Mutations in a minibinder against ribosome-binding factor A

The target was ribosome-binding factor A from Deferribacterales.

Target sequence: MRDRRVGELLRSEIMDVIIKEVNDPKIKDVVLTKIDVTKDLSIAKVYFSTYNKSAKEGIERGLNRSAGFIRHCILKGLRLKKVPTLRFIYDDSGDYGQKIDGLLKDITSE

Starting sequence of the 65-residue minibinder: SLKKKIKLLEKLFKLEEKLSKKYEKAFKKYEKSGGKSLDVFYTVGDLGNDIDFTYIDIIRVINSQ

A model of the two together, with the target as the first chain:
Amino acid sequence: MRDRRVGELLRSEIMDVIIKEVNDPKIKDVVLTKIDVTKDLSIAKVYFSTYNKSAKEGIERGLNRSAGFIRHCILKGLRLKKVPTLRFIYDDSGDYGQKIDGLLKDITSE
Amino acid sequence: SLKKKIKLLEKLFKLEEKLSKKYEKAFKKYEKSGGKSLDVFYTVGDLGNDIDFTYIDIIRVINSQ
Repeated sequence: MRDRRVGELLRSEIMDVIIKEVNDPKIKDVVLTKIDVTKDLSIAKVYFSTYNKSAKEGIERGLNRSAGFIRHCILKGLRLKKVPTLRFIYDDSGDYGQKIDGLLKDITSE
Repeated sequence: SLKKKIKLLEKLFKLEEKLSKKYEKAFKKYEKSGGKSLDVFYTVGDLGNDIDFTYIDIIRVINSQ
């Protein structure tokens, strides 16, 4: 329960920073599909998808280039005391339909 | 050797301190712009990542044999 709540809050905080603090339209066109924390608990793998698949590598670079900024913003927000180092990874596990199904499951399983 | 390890740690801590000062300056500039400058945004991002990687390197050196 605690870990699930922290993961959901982290996902929300990351997306909030992207929407509100990032004015680069090239990296705003993303959806965060899942977050996995590594076994050493130092890195959060933040999976994303985009409709603009031809730009996925540029978006991944832009997100990772801004990872320290995003992490710093979350820490300054005082809602999380610990934030792992962020690594943005393109989610190629399926097409857009599979991403939508995952999001619907998250919403309906509350 | 231990002497080389201590020297490397001193360099890394000096680098972290320098990066942190640059980060705070750049972050204040970004706040004053209302978050509107992409150049400043990515400068802050680059510095934040450099700090995070420097800290990771410090831990790795501390734990090395």

Every structure and binding outcome described here was computed, and none was measured.

The first variant changed phenylalanine 53 to tyrosine in the binder's second helix and ranked level with the starting design, which remained the incumbent, or best design so far. The phenylalanine had only grazed the target's Arg87, whereas the tyrosine rested against its Thr85. The added hydroxyl and altered contact brought no evident advantage.

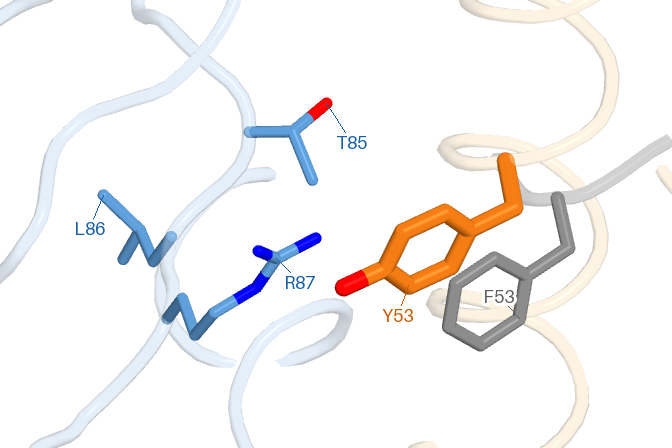
Phenylalanine 53 to tyrosine, with the old side chain in gray, the new one in orange and the target's Thr85, Leu86 and Arg87 in blue. These views use one predicted model apiece and draw its polar contacts as dashes; some don't hold up in repeat predictions, and the text doesn't count them.

Glutamate 10 to lysine, combined with aspartate 46 to glutamate, also left the ranking essentially unchanged. Position 10, in the first helix, made no lasting target contact with either charge. In the second helix, Asp46 had lain against the target's Arg65 and formed a salt bridge with it. Glu46 kept the bridge and showed a hydrogen bond between the two backbones, so either acid appeared to suit this arginine.

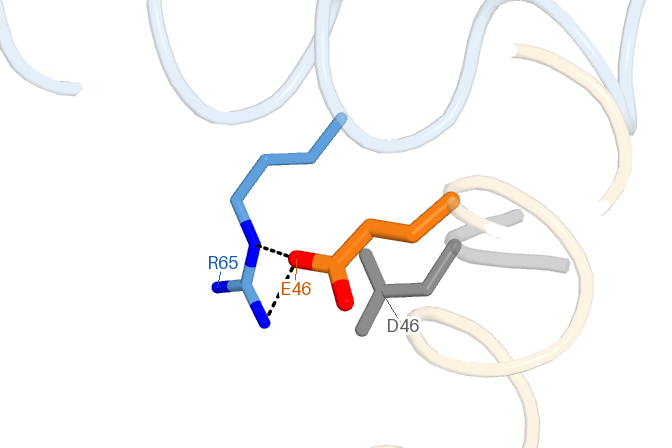
Aspartate 46 to glutamate beside the target's Arg65.

A variant pairing phenylalanine 27 to isoleucine with phenylalanine 53 to tyrosine ranked about even with the incumbent and was set aside. From the first helix, Phe27 had spanned the target's Phe69, His72 and Lys76. The smaller isoleucine retained only Phe69, while Tyr53 just brushed the target's Arg87. The broader reach of the ring at position 27 seemed dispensable here.

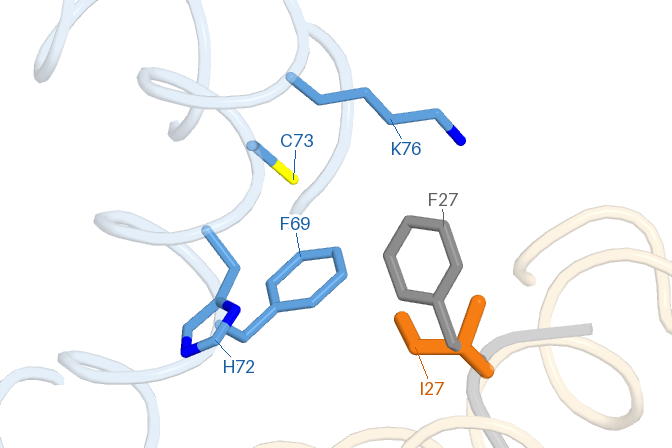
Phenylalanine 27 to isoleucine, shown with the target's Phe69, His72 and Lys76.

Changing tyrosine 42 to phenylalanine made the design underperform severely in silico. This second-helix tyrosine had hydrogen-bonded to the target's Asp24 while nestling against Asp24, Gly62 and Arg65. The variant could not be placed reliably on the target. Since only a hydroxyl had been removed, its bond to the aspartate was probably an important anchor.

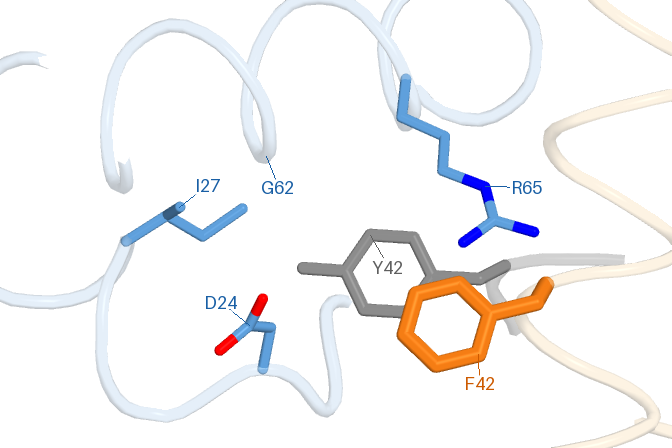
Tyrosine 42 to phenylalanine among the target's Asp24, Gly62 and Arg65.

Phenylalanine 41 to leucine and asparagine 49 to leucine, both in the second helix, together ranked far lower than the incumbent. Phe41 had sat against the target's Val22, Ser66 and Phe69, and Asn49 had hydrogen-bonded to the target backbone at Asn64, Arg65 and Gly68. No dependable arrangement of the complex emerged. A leucine side chain cannot supply those bonds, although the lost ring could also have contributed.

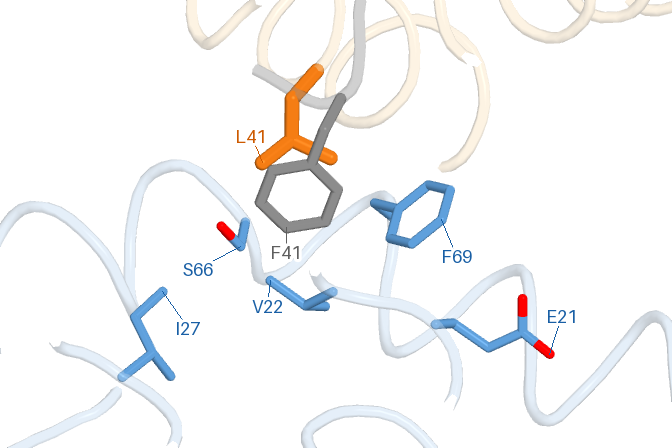
Phenylalanine 41 to leucine near the target's Val22, Ser66 and Phe69.

At the same positions, phenylalanine 41 to glutamine with asparagine 49 to glycine likewise ranked far lower. The binder's placement was again uncertain, leaving no new contacts to interpret. Glutamine put a polar amide where the ring had been, while glycine removed the side chain that engaged the target backbone and may have loosened the helix. This variant alone could not separate the two effects.

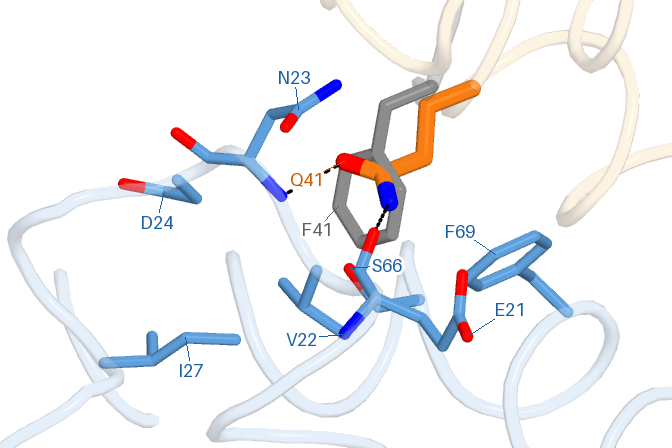
Phenylalanine 41 to glutamine, with target residues including Glu21, Val22, Asn23 and Phe69.

With glycine 45 to histidine and asparagine 49 to histidine, the design underperformed in silico by a wide margin. Gly45, on the second helix, had lightly touched the target's Arg65, Ser66 and Phe69. The variant had no well-defined position on the target. Plausibly, a ring at position 45 crowded the two helices apart, or His49 could not reproduce the asparagine's hydrogen-bond geometry.

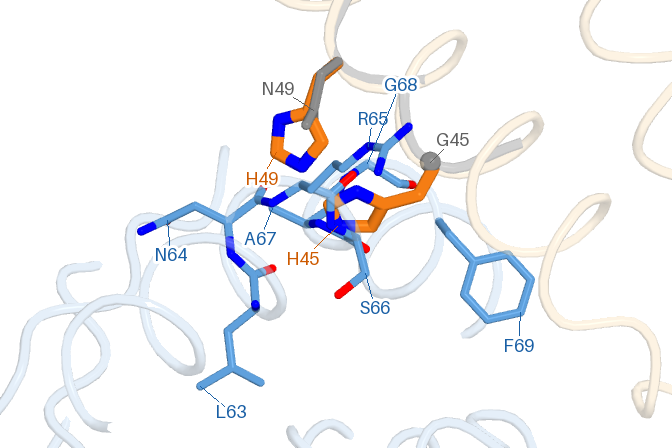
Asparagine 49 to histidine and glycine 45 to histidine, laid onto the earlier design's pose beside target residues Leu63 through Phe69.

Tyrosine 55 to arginine ranked on a par with the incumbent, which was still the starting design. The tyrosine, in the second helix, had no persistent partner on the target. The arginine brought a positive charge near the target's Arg71, a potentially repulsive pairing that carried no apparent cost, perhaps because both side chains are flexible.

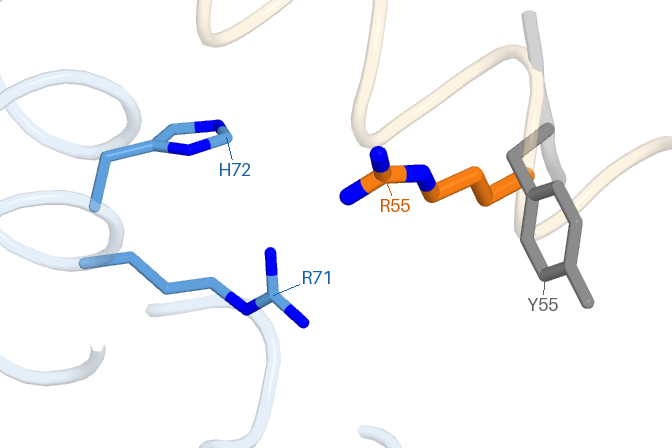
Tyrosine 55 to arginine alongside the target's Arg71 and His72.

Phenylalanine 27 to tyrosine, together with isoleucine 56 to valine, outperformed the starting design in silico and became the incumbent. Tyr27 stayed against the target's Phe69 and hydrogen-bonded to Lys76, in place of the earlier packing with His72 and Lys76. On the second helix, Ile56 had scarcely reached the target's Thr85, whereas Val56 settled against both Ser42 and Thr85.

Elsewhere, the binder's Asp52 gained a backbone hydrogen bond with the target's Thr85, its Ile59 met the target's Ser42, and its Arg60 formed a salt bridge with the target's Asp40. The smaller valine may have let this end of the helix approach more closely, but neither mutation was tested alone.

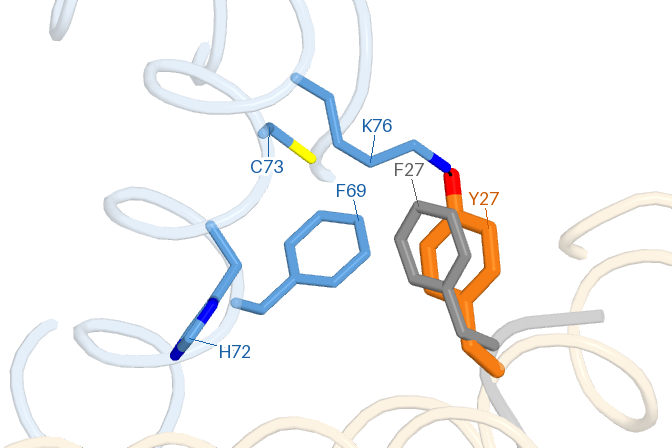
Phenylalanine 27 to tyrosine next to the target's Phe69, His72 and Lys76.

Introduced into this new incumbent, glycine 45 to lysine and valine 56 to methionine ranked far lower. Gly45 had skimmed the target's Arg65, Ser66, Gly68 and Phe69, and Val56 had fitted against its Ser42 and Thr85. The model of the variant complex was unreliable. Both mutations lengthened side chains where the proteins lay close, so crowding at either site was a reasonable explanation.

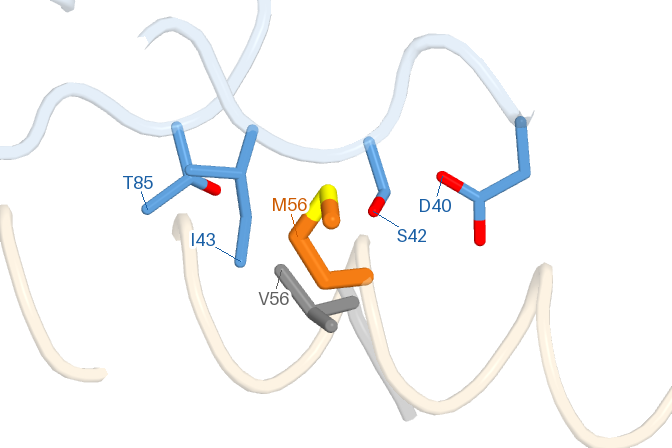
Valine 56 to methionine, superimposed on the earlier design's pose with the target's Asp40, Ser42, Ile43 and Thr85.

The combination of glycine 48 to tyrosine and aspartate 52 to serine strongly underperformed in silico. In the second helix, Gly48 had made glancing contact with the target's Gly68 and His72. Asp52 had formed a salt bridge with the target's Arg71 and hydrogen bonds with His72 and Thr85. No trustworthy binding geometry was found, which could reflect the bulk of the tyrosine, the loss of the negative charge, or both.

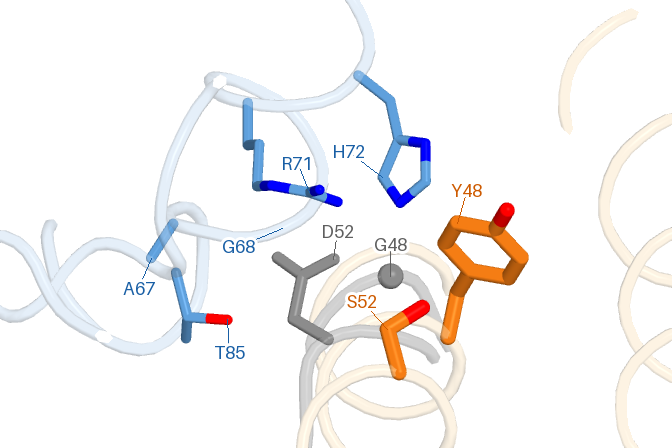
Aspartate 52 to serine and glycine 48 to tyrosine, laid onto the earlier design's pose near the target's Gly68, Arg71, His72 and Thr85.

Tyrosine 23 to tryptophan with tyrosine 42 to threonine ranked far below the incumbent. The binder's Tyr23, in the first helix, had leaned on the target's His72, but the variant's orientation was too uncertain to show what tryptophan did there. Threonine has a hydroxyl, yet was probably too short to reach the target's Asp24 as Tyr42 had. Either change could have contributed.

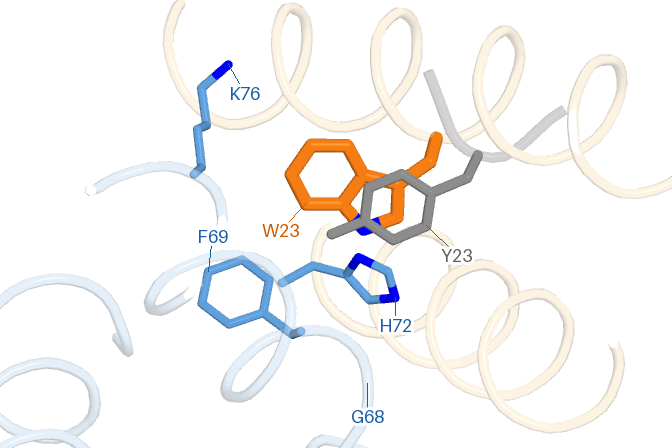
Tyrosine 23 to tryptophan with the target's Gly68, Phe69, His72 and Lys76.

A variant carrying tyrosine 30 to lysine and tyrosine 42 to aspartate also ranked much lower. Tyr30, in the first helix, had hydrogen-bonded to the target's Asn23 and touched its Phe69. With both rings gone, the binder found no convincing seat. Aspartate at position 42 would have replaced a hydrogen-bond donor with a negative charge facing the target's Asp24, a likely liability, though the part played by Lys30 was unresolved.

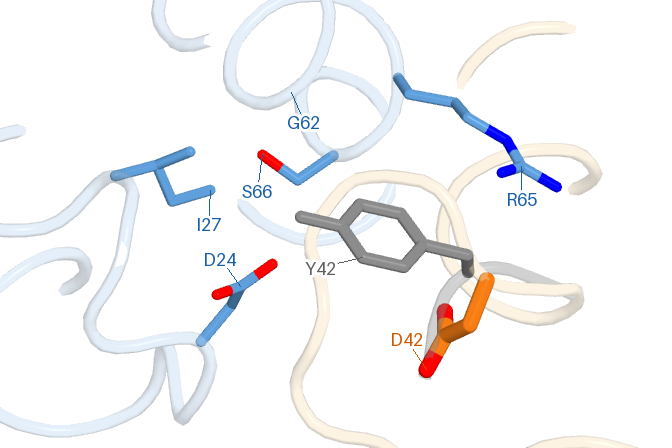
Tyrosine 42 to aspartate, overlaid on the earlier design's pose among the target's Asp24, Gly62 and Arg65.

Phenylalanine 41 to glutamine, made alone, outperformed the incumbent in silico and replaced it. Like the ring, the glutamine lay against the target's Val22 and Phe69, but it traded contact with Ser66 for Asn23 and hydrogen-bonded to the backbone of Glu21 and Asn23. An amide apparently suited this stretch because it could pair with the target's peptide groups while still filling space.

The binder's Lys36 gained a backbone hydrogen bond with the target's Asn23, and its Leu38 also met that residue. In exchange, the binder lost contacts from Tyr27 to the target's Phe69, from Tyr30 to Asn23 and from Asn49 to the Arg65 backbone. The result pointed to Gly49 as the problem in the earlier Gln41 variant, although the two backgrounds differed.

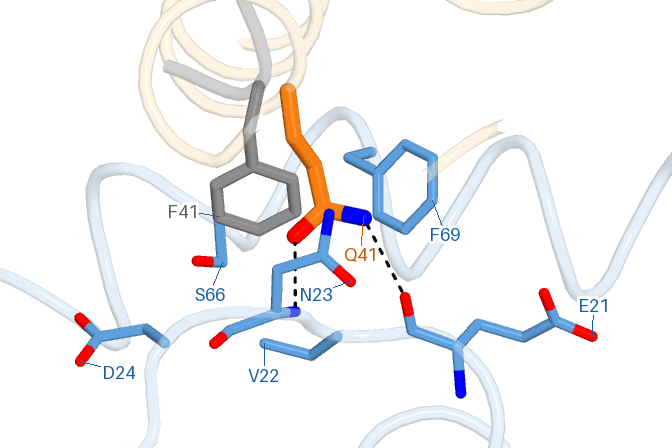
Phenylalanine 41 to glutamine amid the target's Glu21, Val22, Asn23, Ser66 and Phe69.

Glycine 35 to lysine plus tyrosine 55 to arginine ranked higher, and both mutations were carried forward. Position 35, in the loop between the binder's helices, kept its backbone hydrogen bond with the target's Asn23. Arg55 again replaced an unengaged tyrosine and lay near the target's Arg71. These contacts did not explain the gain. Arg55 had been neutral in the starting design, but Lys35 was never tested alone.

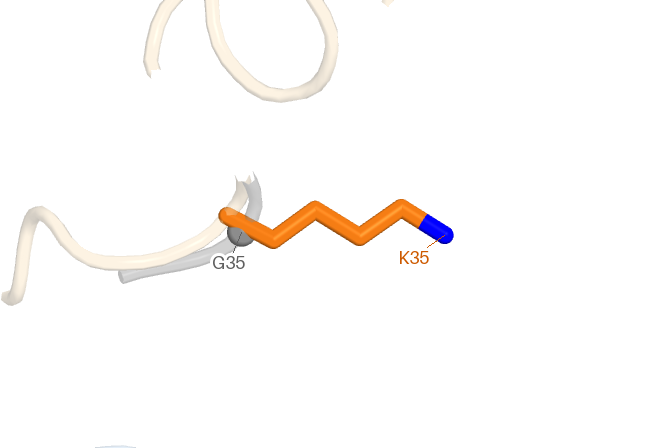
Glycine 35 to lysine, with no target residue close enough to be drawn.

With glutamate 16 to alanine and phenylalanine 53 to tyrosine, the design outperformed the incumbent in silico and succeeded it. Position 16, in the first helix, had no stable target contact before or after, and both rings at position 53 rested on the target's Thr85. The binder gained packing from Asp46 and Ile59 to the target's Arg65 and Ser42, respectively. The target's His72 acquired a hydrogen bond with Asp52, while losing one with the binder's Tyr23 and its contact with Tyr27. Alanine may have stabilized the helix, but neither mutation could be credited separately.

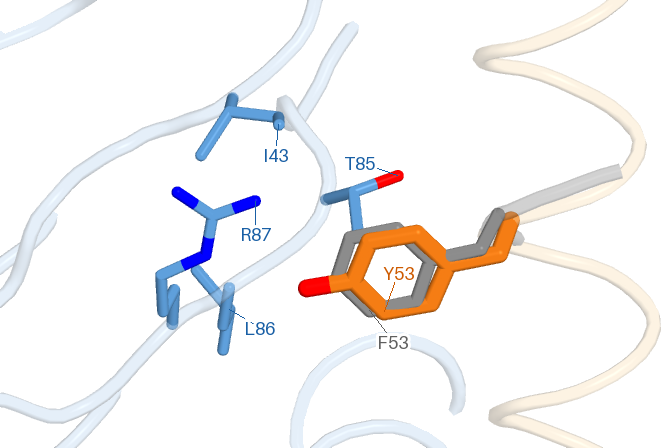
Phenylalanine 53 to tyrosine beside the target's Ile43, Thr85, Leu86 and Arg87.

This variant was the best overall and ranked far higher than the starting design, with a confidently predicted interface. It carried Ala16, Tyr27, Lys35, Gln41, Tyr53, Arg55 and Val56.

Final sequence: SLKKKIKLLEKLFKLAEKLSKKYEKAYKKYEKSGKKSLDVQYTVGDLGNDIDYTRVDIIRVINSQ

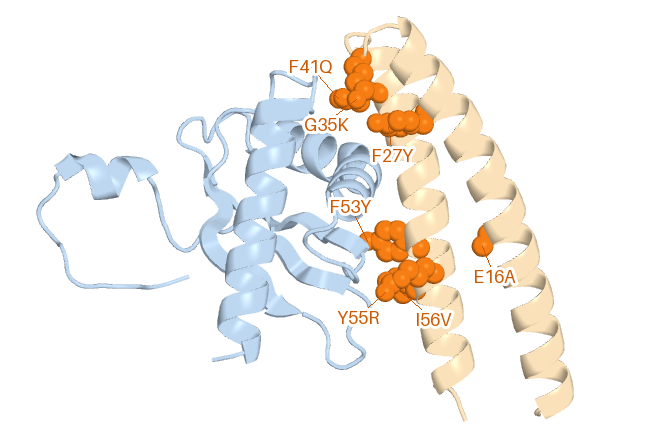
The whole final complex, with the target in pale blue, the binder in pale orange and the side chains that differ from the start as orange spheres.

Against this target, the predictions favored a binder whose second helix carried well-placed polar groups. The clearest preferences were tyrosine at position 42, for the target's Asp24, and glutamine at 41, for its backbone at Glu21 and Asn23. Paired mutations gave less direct support for asparagine at 49 against the target backbone, aspartate at 52 opposite Arg71, and a compact valine at 56 against Ser42 and Thr85. Either acid served at 46 opposite the target's Arg65, and arginine at 60 paired with its Asp40. From the first helix, tyrosines at 23, 27 and 30 covered the target's His72, Lys76 and Phe69. The predictions disfavored every variant that replaced Tyr42, Asn49 or Asp52 or put a large side chain in place of Gly45 or Gly48, though among these only the loss of the Tyr42 hydroxyl was tested in isolation.